# Minibinder variants against CdiIo1

The target is CdiIo1 from Pseudomonas.

Target sequence: MACLSWLEKLKESFASTGLDYEDLYELIEASITRKRTNFPAFINEASKGVGFSVGEGHFYSLDQDWDDPEEFNEVSFFLGEVETSSIPVVDYVFLMKIAADVYSDFFPEERDSVLSSAKKLEERYSKRFPV

Starting binder: SREAEVRRLERALRRLEEMADEIEDPRDRARYLERLEEVERELAAAATSPTFPQDYEKILRLMGDVLRSNPELARKVRRKSRRFLRRR

Predicted starting complex, target first:
């Protein structure tokens, strides 16, 4: 009997939302499988409004990555100089909370850290981007 | 994987095609779309090529060249990506 990896479960959980999840999933999956980061570090940086680059032009931006953070109004995904998609900030936060829950179920020793980062991420954007 | 990378490049090309509507001069728009068709052909050839890792970087560069030929379009991307796309 094969167990799902946390990334396989993540994709299933994202897909069940009906949201535009594919660019976020691919960014997370590539970042981890290429060993460019780990999920606890990834969501900790996100809680500070900092996006991430997998390398070779594959990245996404959060408010601290914009020229003017006060103009930040969507979460954008890129390949090179091309924006491949963008999603509403509220959708991004929702998906990241799911990712934190899934990760913490697979890695209970990181649960407190990851859920704390997810809460901080939610708090960072809740005033400007209410549900 | 190569399949995932090709899919990402194809999405980027589709986005560039959609941005053509923002080009006001019809001749500039037609030239832009013609250049995109050339990039699409290069990607199709690269998708099955034994040199795909080098071809991937080439395709990214070609897409960037097309975008940069229209400074207004390039500025829209740069304002959202300062930390990652800073230019000299």
């Amino acid at each position: 009997m094969a167990c799902l990896s946390w990334l396989e479960k993540l994709k299933e959980s994202f897909a069940s939302t009906g949201l535009d999840y594919e660019d976020l999933y691919e960014l997370i999956e590539a970042s981890i499988t290429r060993k460019r980061t780990n999920f606890p570090a990834f969501i900790n940086e996100a809680s500070k409004g900092v996006g991430f680059s997998v390398g070779e032009g594959h990245f996404y931006s959060l408010d601290q990555d914009w020229d003017d953070p006060e103009e930040f109004n969507e979460v954008s995904f890129f390949l090179g100089e091309v924006e491949t998609s963008s999603i509403p900030v509220v959708d991004y936060v929702f998906l990241m909370k799911i990712a934190a829950d899934v990760y913490s179920d697979f890695f209970p020793e990181e649960r407190d850290s990851v859920l704390s980062s997810a809460k901080k991420l939610e708090e960072r954007y809740s005033k400007r981007f209410p549900v | 994987s190569r399949e995932a990378e090709v899919r990402r490049l194809e999405r980027a090309l589709r986005r560039l095609e959609e941005m053509a509507d923002e080009i006001e001069d019809p001749r500039d728009r037609a030239r832009y779309l013609e250049r995109l068709e050339e990039v699409e052909r290069e990607l199709a050839a690269a998708a099955t090529s034994p040199t795909f890792p080098q071809d991937y970087e080439k395709i990214l560069r070609l897409m960037g060249d097309v975008l940069r030929s229209n400074p207004e379009l390039a500025r829209k991307v740069r304002r959202k990506s300062r930390r990652f796309l800073r230019r000299r």

All structures and binding outcomes here are computed predictions, and nothing has been measured.

1. Binder Leu60 to Val and Leu62 to Phe, both in helix 3, rank higher than the start and give the new baseline. Val60 keeps leucine's hydrophobic contact with target Leu79, while position 62 has no consistent partner before or after. Binder Arg7 gains a salt bridge to target Glu22, so helix 1 may settle differently, but neither replacement can be credited alone.

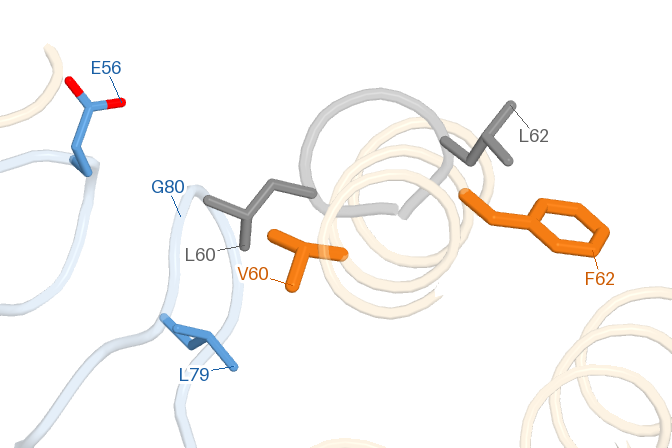
Leu60 to Val and Leu62 to Phe, with old side chains gray, new ones orange, and target Glu56, Leu79 and Gly80 blue. These views use one predicted model apiece and draw its polar contacts as dashes; some don't hold up in repeat predictions, and the text doesn't count them.

2. Binder Lys80 to His, in helix 4, comes out behind the baseline in the prediction. Histidine still meets target Ser61, Trp66 and Phe78, but lacks lysine's salt bridges to Glu74 and Glu83. A shorter, mostly neutral side chain probably serves these acids poorly.

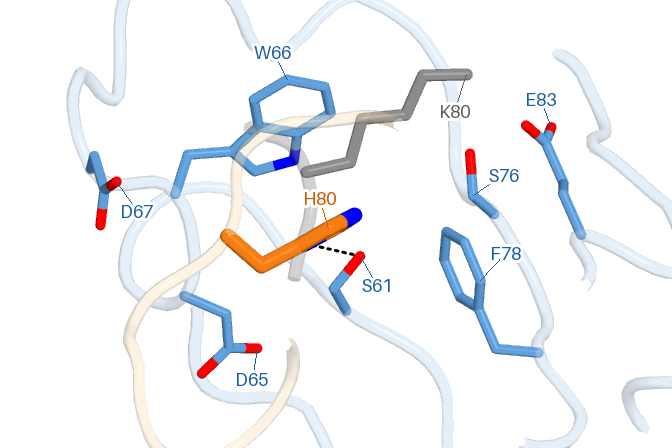
Lys80 to His among target Ser61, Trp66, Phe78 and Glu83.

3. With Val77 to Arg in helix 4, the binder ranks lower. Valine rests against target Phe78, whereas arginine only grazes Phe78, Glu81 and Glu83. The replacement appears to give up a compact hydrophobic contact without earning a salt bridge.

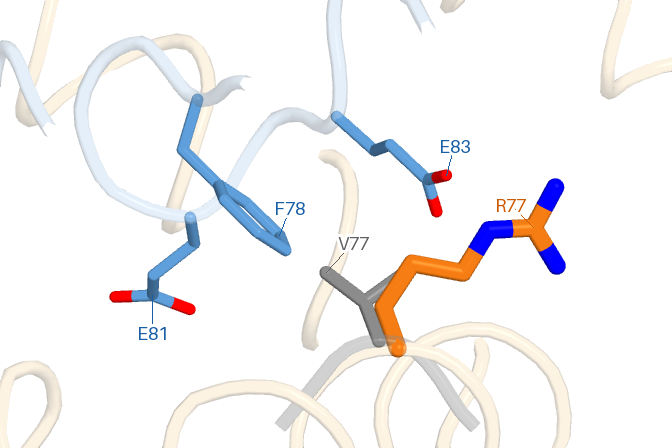
Val77 to Arg beside target Phe78, Glu81 and Glu83.

4. Binder Lys80 to Trp makes the design far less likely to bind, by the model. The salt bridges to target Glu74 and Glu83 disappear and the pose shifts, leaving tryptophan against Phe59, Phe78 and Glu81, hydrogen-bonded to the Glu81 backbone. As with histidine, lost charge is a plausible cause, perhaps compounded here by bulk.

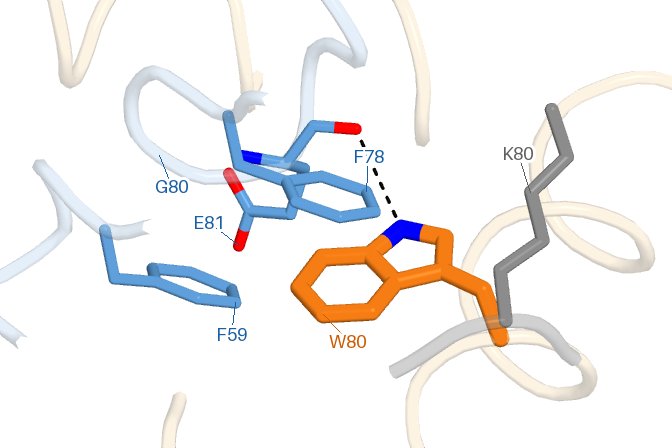
Lys80 to Trp near target Phe59, Phe78 and Glu81, with the old binder overlaid on the new pose.

5. Tyr56 to Phe and Gly64 to Lys, in binder helix 3, rank far lower. Either ring at 56 touches target Leu79. Where glycine hardly reaches the target, Lys64 contacts Glu81 and pairs with Glu56. However, binder Arg11 loses its bridge to target Glu26, and binder Met63 leaves target Val82. These losses may outweigh the new ion pair.

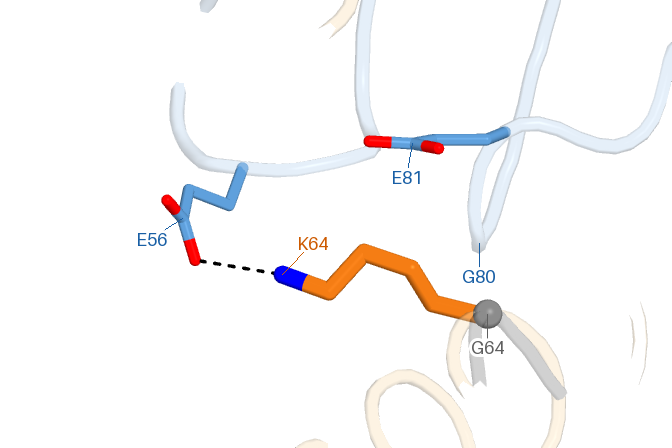
Gly64 to Lys near target Glu56, Gly80 and Glu81, with the old binder overlaid on the new pose.

6. The variant with Ala4 to Arg in helix 1 and Gly64 to Ala in helix 3 comes out behind in the prediction. Both positions make fuller contact, Arg4 with target Glu26 and Ala64 with target Glu81, but binder Leu67 parts from target Val82. Both variants that enlarge Gly64 lose ground, hinting at limited room, though neither isolates that change.

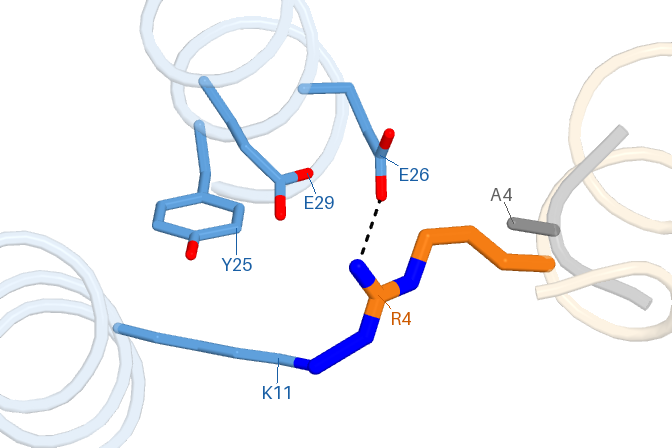
Ala4 to Arg with target Lys11, Tyr25, Glu26 and Glu29.

7. Leu85 to Asp, in the loop after binder helix 4, ranks lower. Leucine lies against target Phe59, while aspartate finds no lasting partner. A carboxylate is probably a poor match for an aromatic patch with acidic surroundings.

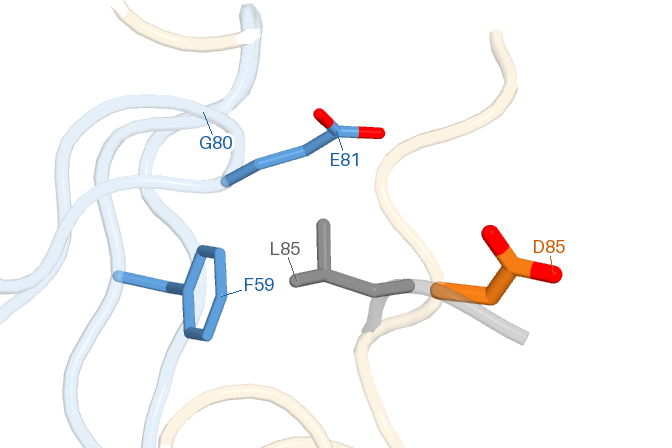
Leu85 to Asp beside target Phe59, Gly80 and Glu81.

8. Binder Arg11 to Tyr in helix 1 and Arg68 to Asn in helix 3 come out far behind in the prediction. Arg11 bridges to target Glu22, Asp23 and Glu26, whereas tyrosine lies against Thr84 and Ser85. Asn68 makes a hydrogen bond to target Glu81 in place of a salt bridge. Removing positive charge from both acidic sites likely explains the drop.

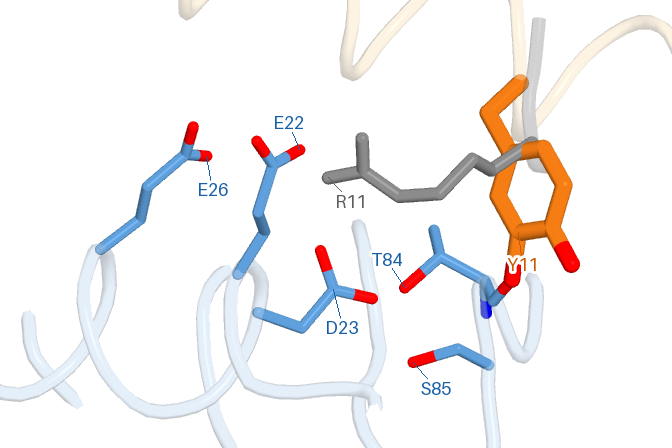
Arg11 to Tyr with target Glu22, Asp23, Glu26, Thr84 and Ser85.

9. With Arg78 to Tyr and Arg83 to Lys in helix 4, the binder is less likely to bind, by the model. Position 78 trades a glancing contact with target Asp67 for a fuller one with Glu81. Lys83 touches target Asp65 and forms a backbone hydrogen bond with it, but arginine's salt bridge is gone, which may be the costlier change.

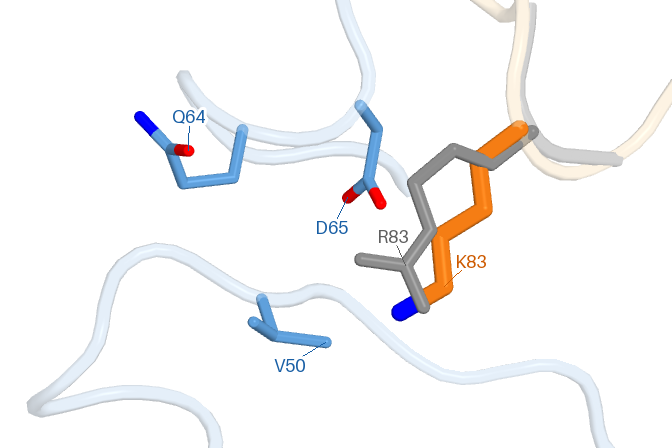
Arg83 to Lys near target Val50, Gln64 and Asp65.

10. Binder Arg68 to Tyr in helix 3, combined with Arg79 to Tyr, Arg83 to Met and Phe84 to Val in helix 4, ranks far lower. The arginines' salt bridges to target Glu81, Glu71 and Asp65, respectively, vanish and the pose shifts. Phe84 spans target Gly51, Phe52, Ser53, Phe59 and Asp65, while the smaller valine meets only Trp66. Lost charge and lost aromatic surface could both contribute.

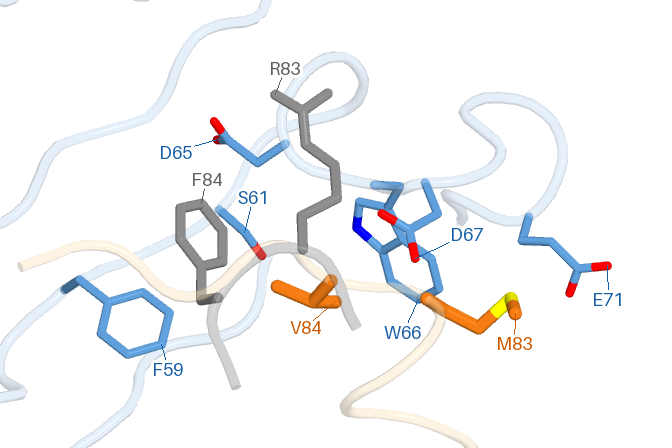
Phe84 to Val and Arg83 to Met near target Phe59, Asp65, Trp66 and Asp67, with the old binder overlaid on the new pose.

11. Ala4 to Lys and Arg8 to Pro in helix 1, with Leu67 to Phe and Arg68 to Lys in helix 3, put the binder far behind in the prediction. Lys4 gains a bridge to target Glu29, and Phe67 retains contact with target Val82. Positions 8 and 68, however, lose their bridges to target Glu26 and Glu81. Proline, lacking a backbone amide hydrogen, may also disrupt helix 1.

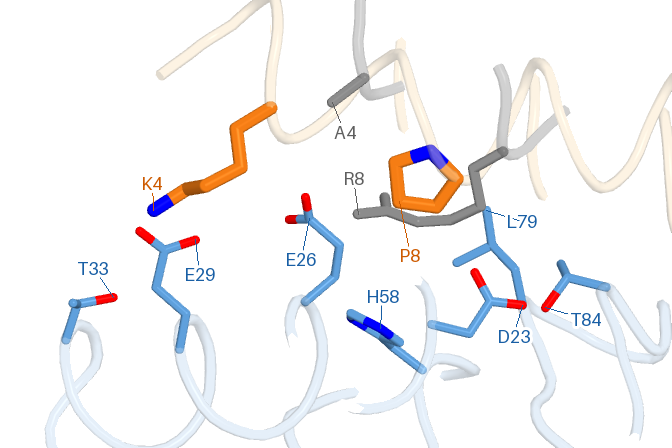
Arg8 to Pro and Ala4 to Lys with target Glu26, Glu29, Leu79 and Thr84.

12. Binder Ala4 to Val, in helix 1, comes out ahead in the prediction and joins the baseline. Alanine only brushes target Glu26, while valine sits against it, and other contacts stay unchanged. The added methyl groups probably fill space beside the glutamate.

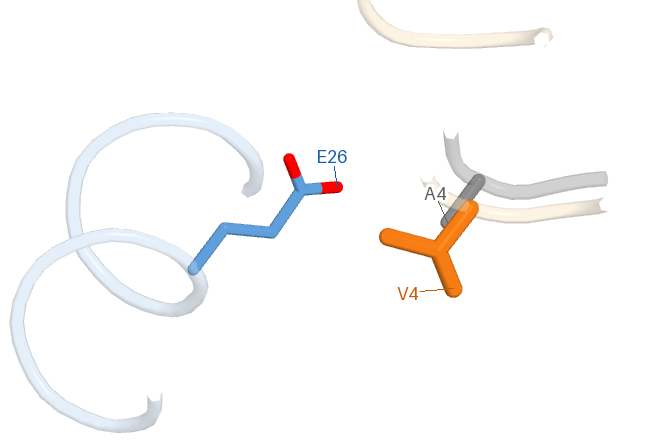
Ala4 to Val beside target Glu26.

13. Arg8 to His and Ala12 to Trp, in binder helix 1, rank far lower. In the baseline, Arg8 bridges to target Glu26 and touches Leu79, and Ala12 sits against target Thr84. The variant cannot be placed reliably, so its contacts are unknown. Lost charge and crowding by tryptophan are only possible explanations.

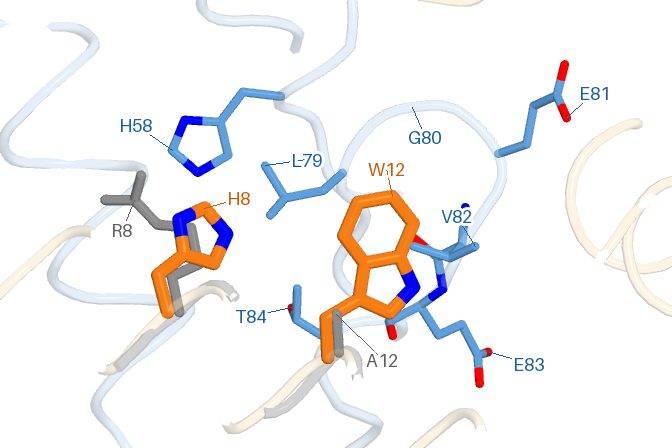
Arg8 to His and Ala12 to Trp overlaid on the earlier design's pose, near target His58, Leu79, Val82 and Thr84.

14. With Tyr32 to Phe in helix 2, Tyr56 to His in helix 3, and Glu72 to Lys and Ser81 to Ala in helix 4, the binder is more likely to bind, by the model. All four enter the baseline. His56 keeps the contact with target Leu79, Ala81 keeps those with target Phe59 and Phe78, and positions 32 and 72 remain without stable partners. The contacts do not explain the gain, though alanine may suit the aromatic rings better than polar serine, and Lys72 may complement the target's negative charge.

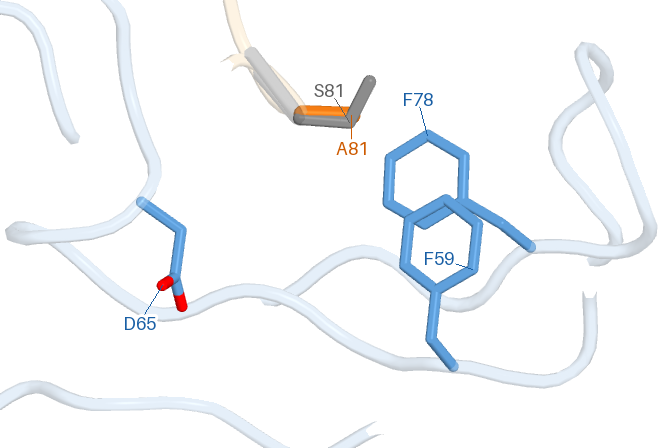
Ser81 to Ala with target Phe59, Asp65 and Phe78.

15. Binder Arg11 to Met, in helix 1, ranks lower. Methionine touches target Asp23 but cannot reproduce arginine's salt bridges to Glu22, Asp23 and Glu26. This lone replacement supports what the tyrosine variant suggests: the acidic cluster favors a positive charge here.

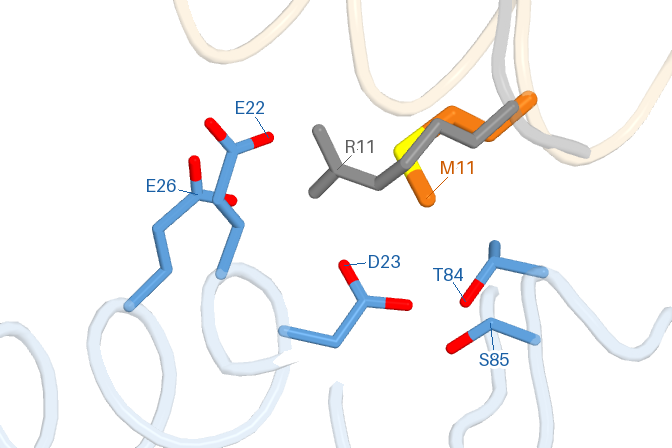
Arg11 to Met near target Glu22, Asp23, Glu26 and Thr84.

16. Binder Arg82 to Met, in helix 4, comes out about level in the prediction, and the baseline keeps arginine. Both residues touch target Asp67 and form a backbone-to-backbone hydrogen bond with Asp65. Neither interaction needs a charge, which probably explains the tolerance.

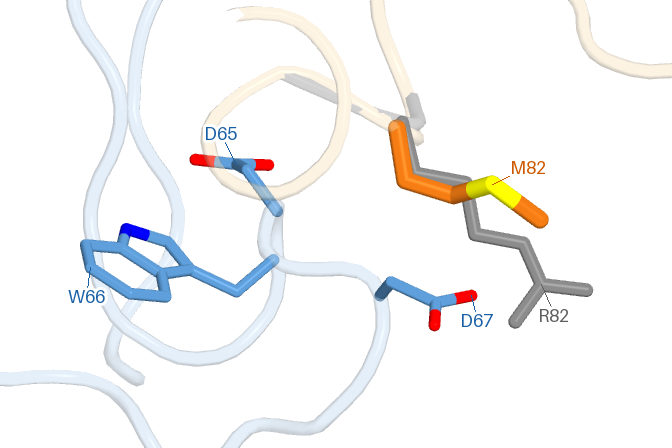
Arg82 to Met beside target Asp65, Trp66 and Asp67.

17. Binder Val4 to Ala, Ala44 to Glu, Phe62 to Leu and Ala81 to Gly, in helices 1 to 4 respectively, rank lower. Ala4 loosens the contact with target Glu26, undoing an earlier gain, and Gly81 scarcely reaches target Phe59 and Phe78. Positions 44 and 62 have no persistent target contact either way. Thinner packing is the likely cost, and glycine may also destabilize its helix.

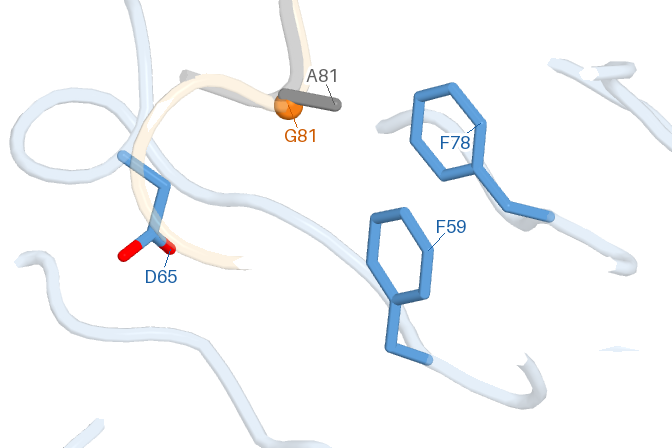
Ala81 to Gly with target Phe59, Asp65 and Phe78.

The best design is variant 14, which ranks far higher than the start and has a confidently predicted interface. It carries Ala4 to Val, Tyr32 to Phe, Tyr56 to His, Leu60 to Val, Leu62 to Phe, Glu72 to Lys and Ser81 to Ala.

Final binder: SREVEVRRLERALRRLEEMADEIEDPRDRARFLERLEEVERELAAAATSPTFPQDHEKIVRFMGDVLRSNPKLARKVRRKARRFLRRR

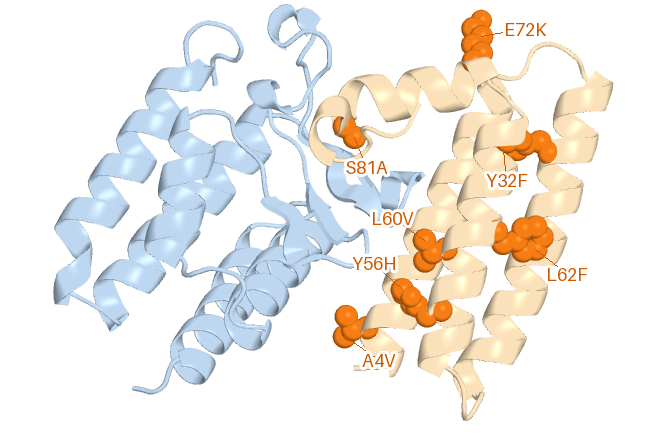
The final complex, with the target pale blue, the binder pale orange and side chains that differ from the start as orange spheres.

The predictions favor long, positive binder side chains facing the target's acids. The clearest cases are Arg11, against target Glu22, Asp23 and Glu26, and Lys80, against target Glu74 and Glu83. Binder arginines 8, 68, 79 and 83 also appear useful, though the evidence comes from combined replacements. Position 82 tolerates neutral methionine.

They also favor nonpolar cover for target Phe59 and Phe78, supplied by binder Val77 and Leu85 and, less directly tested, Ala81 and Phe84. At binder position 4, valine is preferred to alanine. The changes to avoid are neutralizing the salt-bridging residues and adding charge at 77 or 85. With less certainty, the predictions also disfavor proline at 8, bulk at 12, anything larger than glycine at 64, and glycine at 81.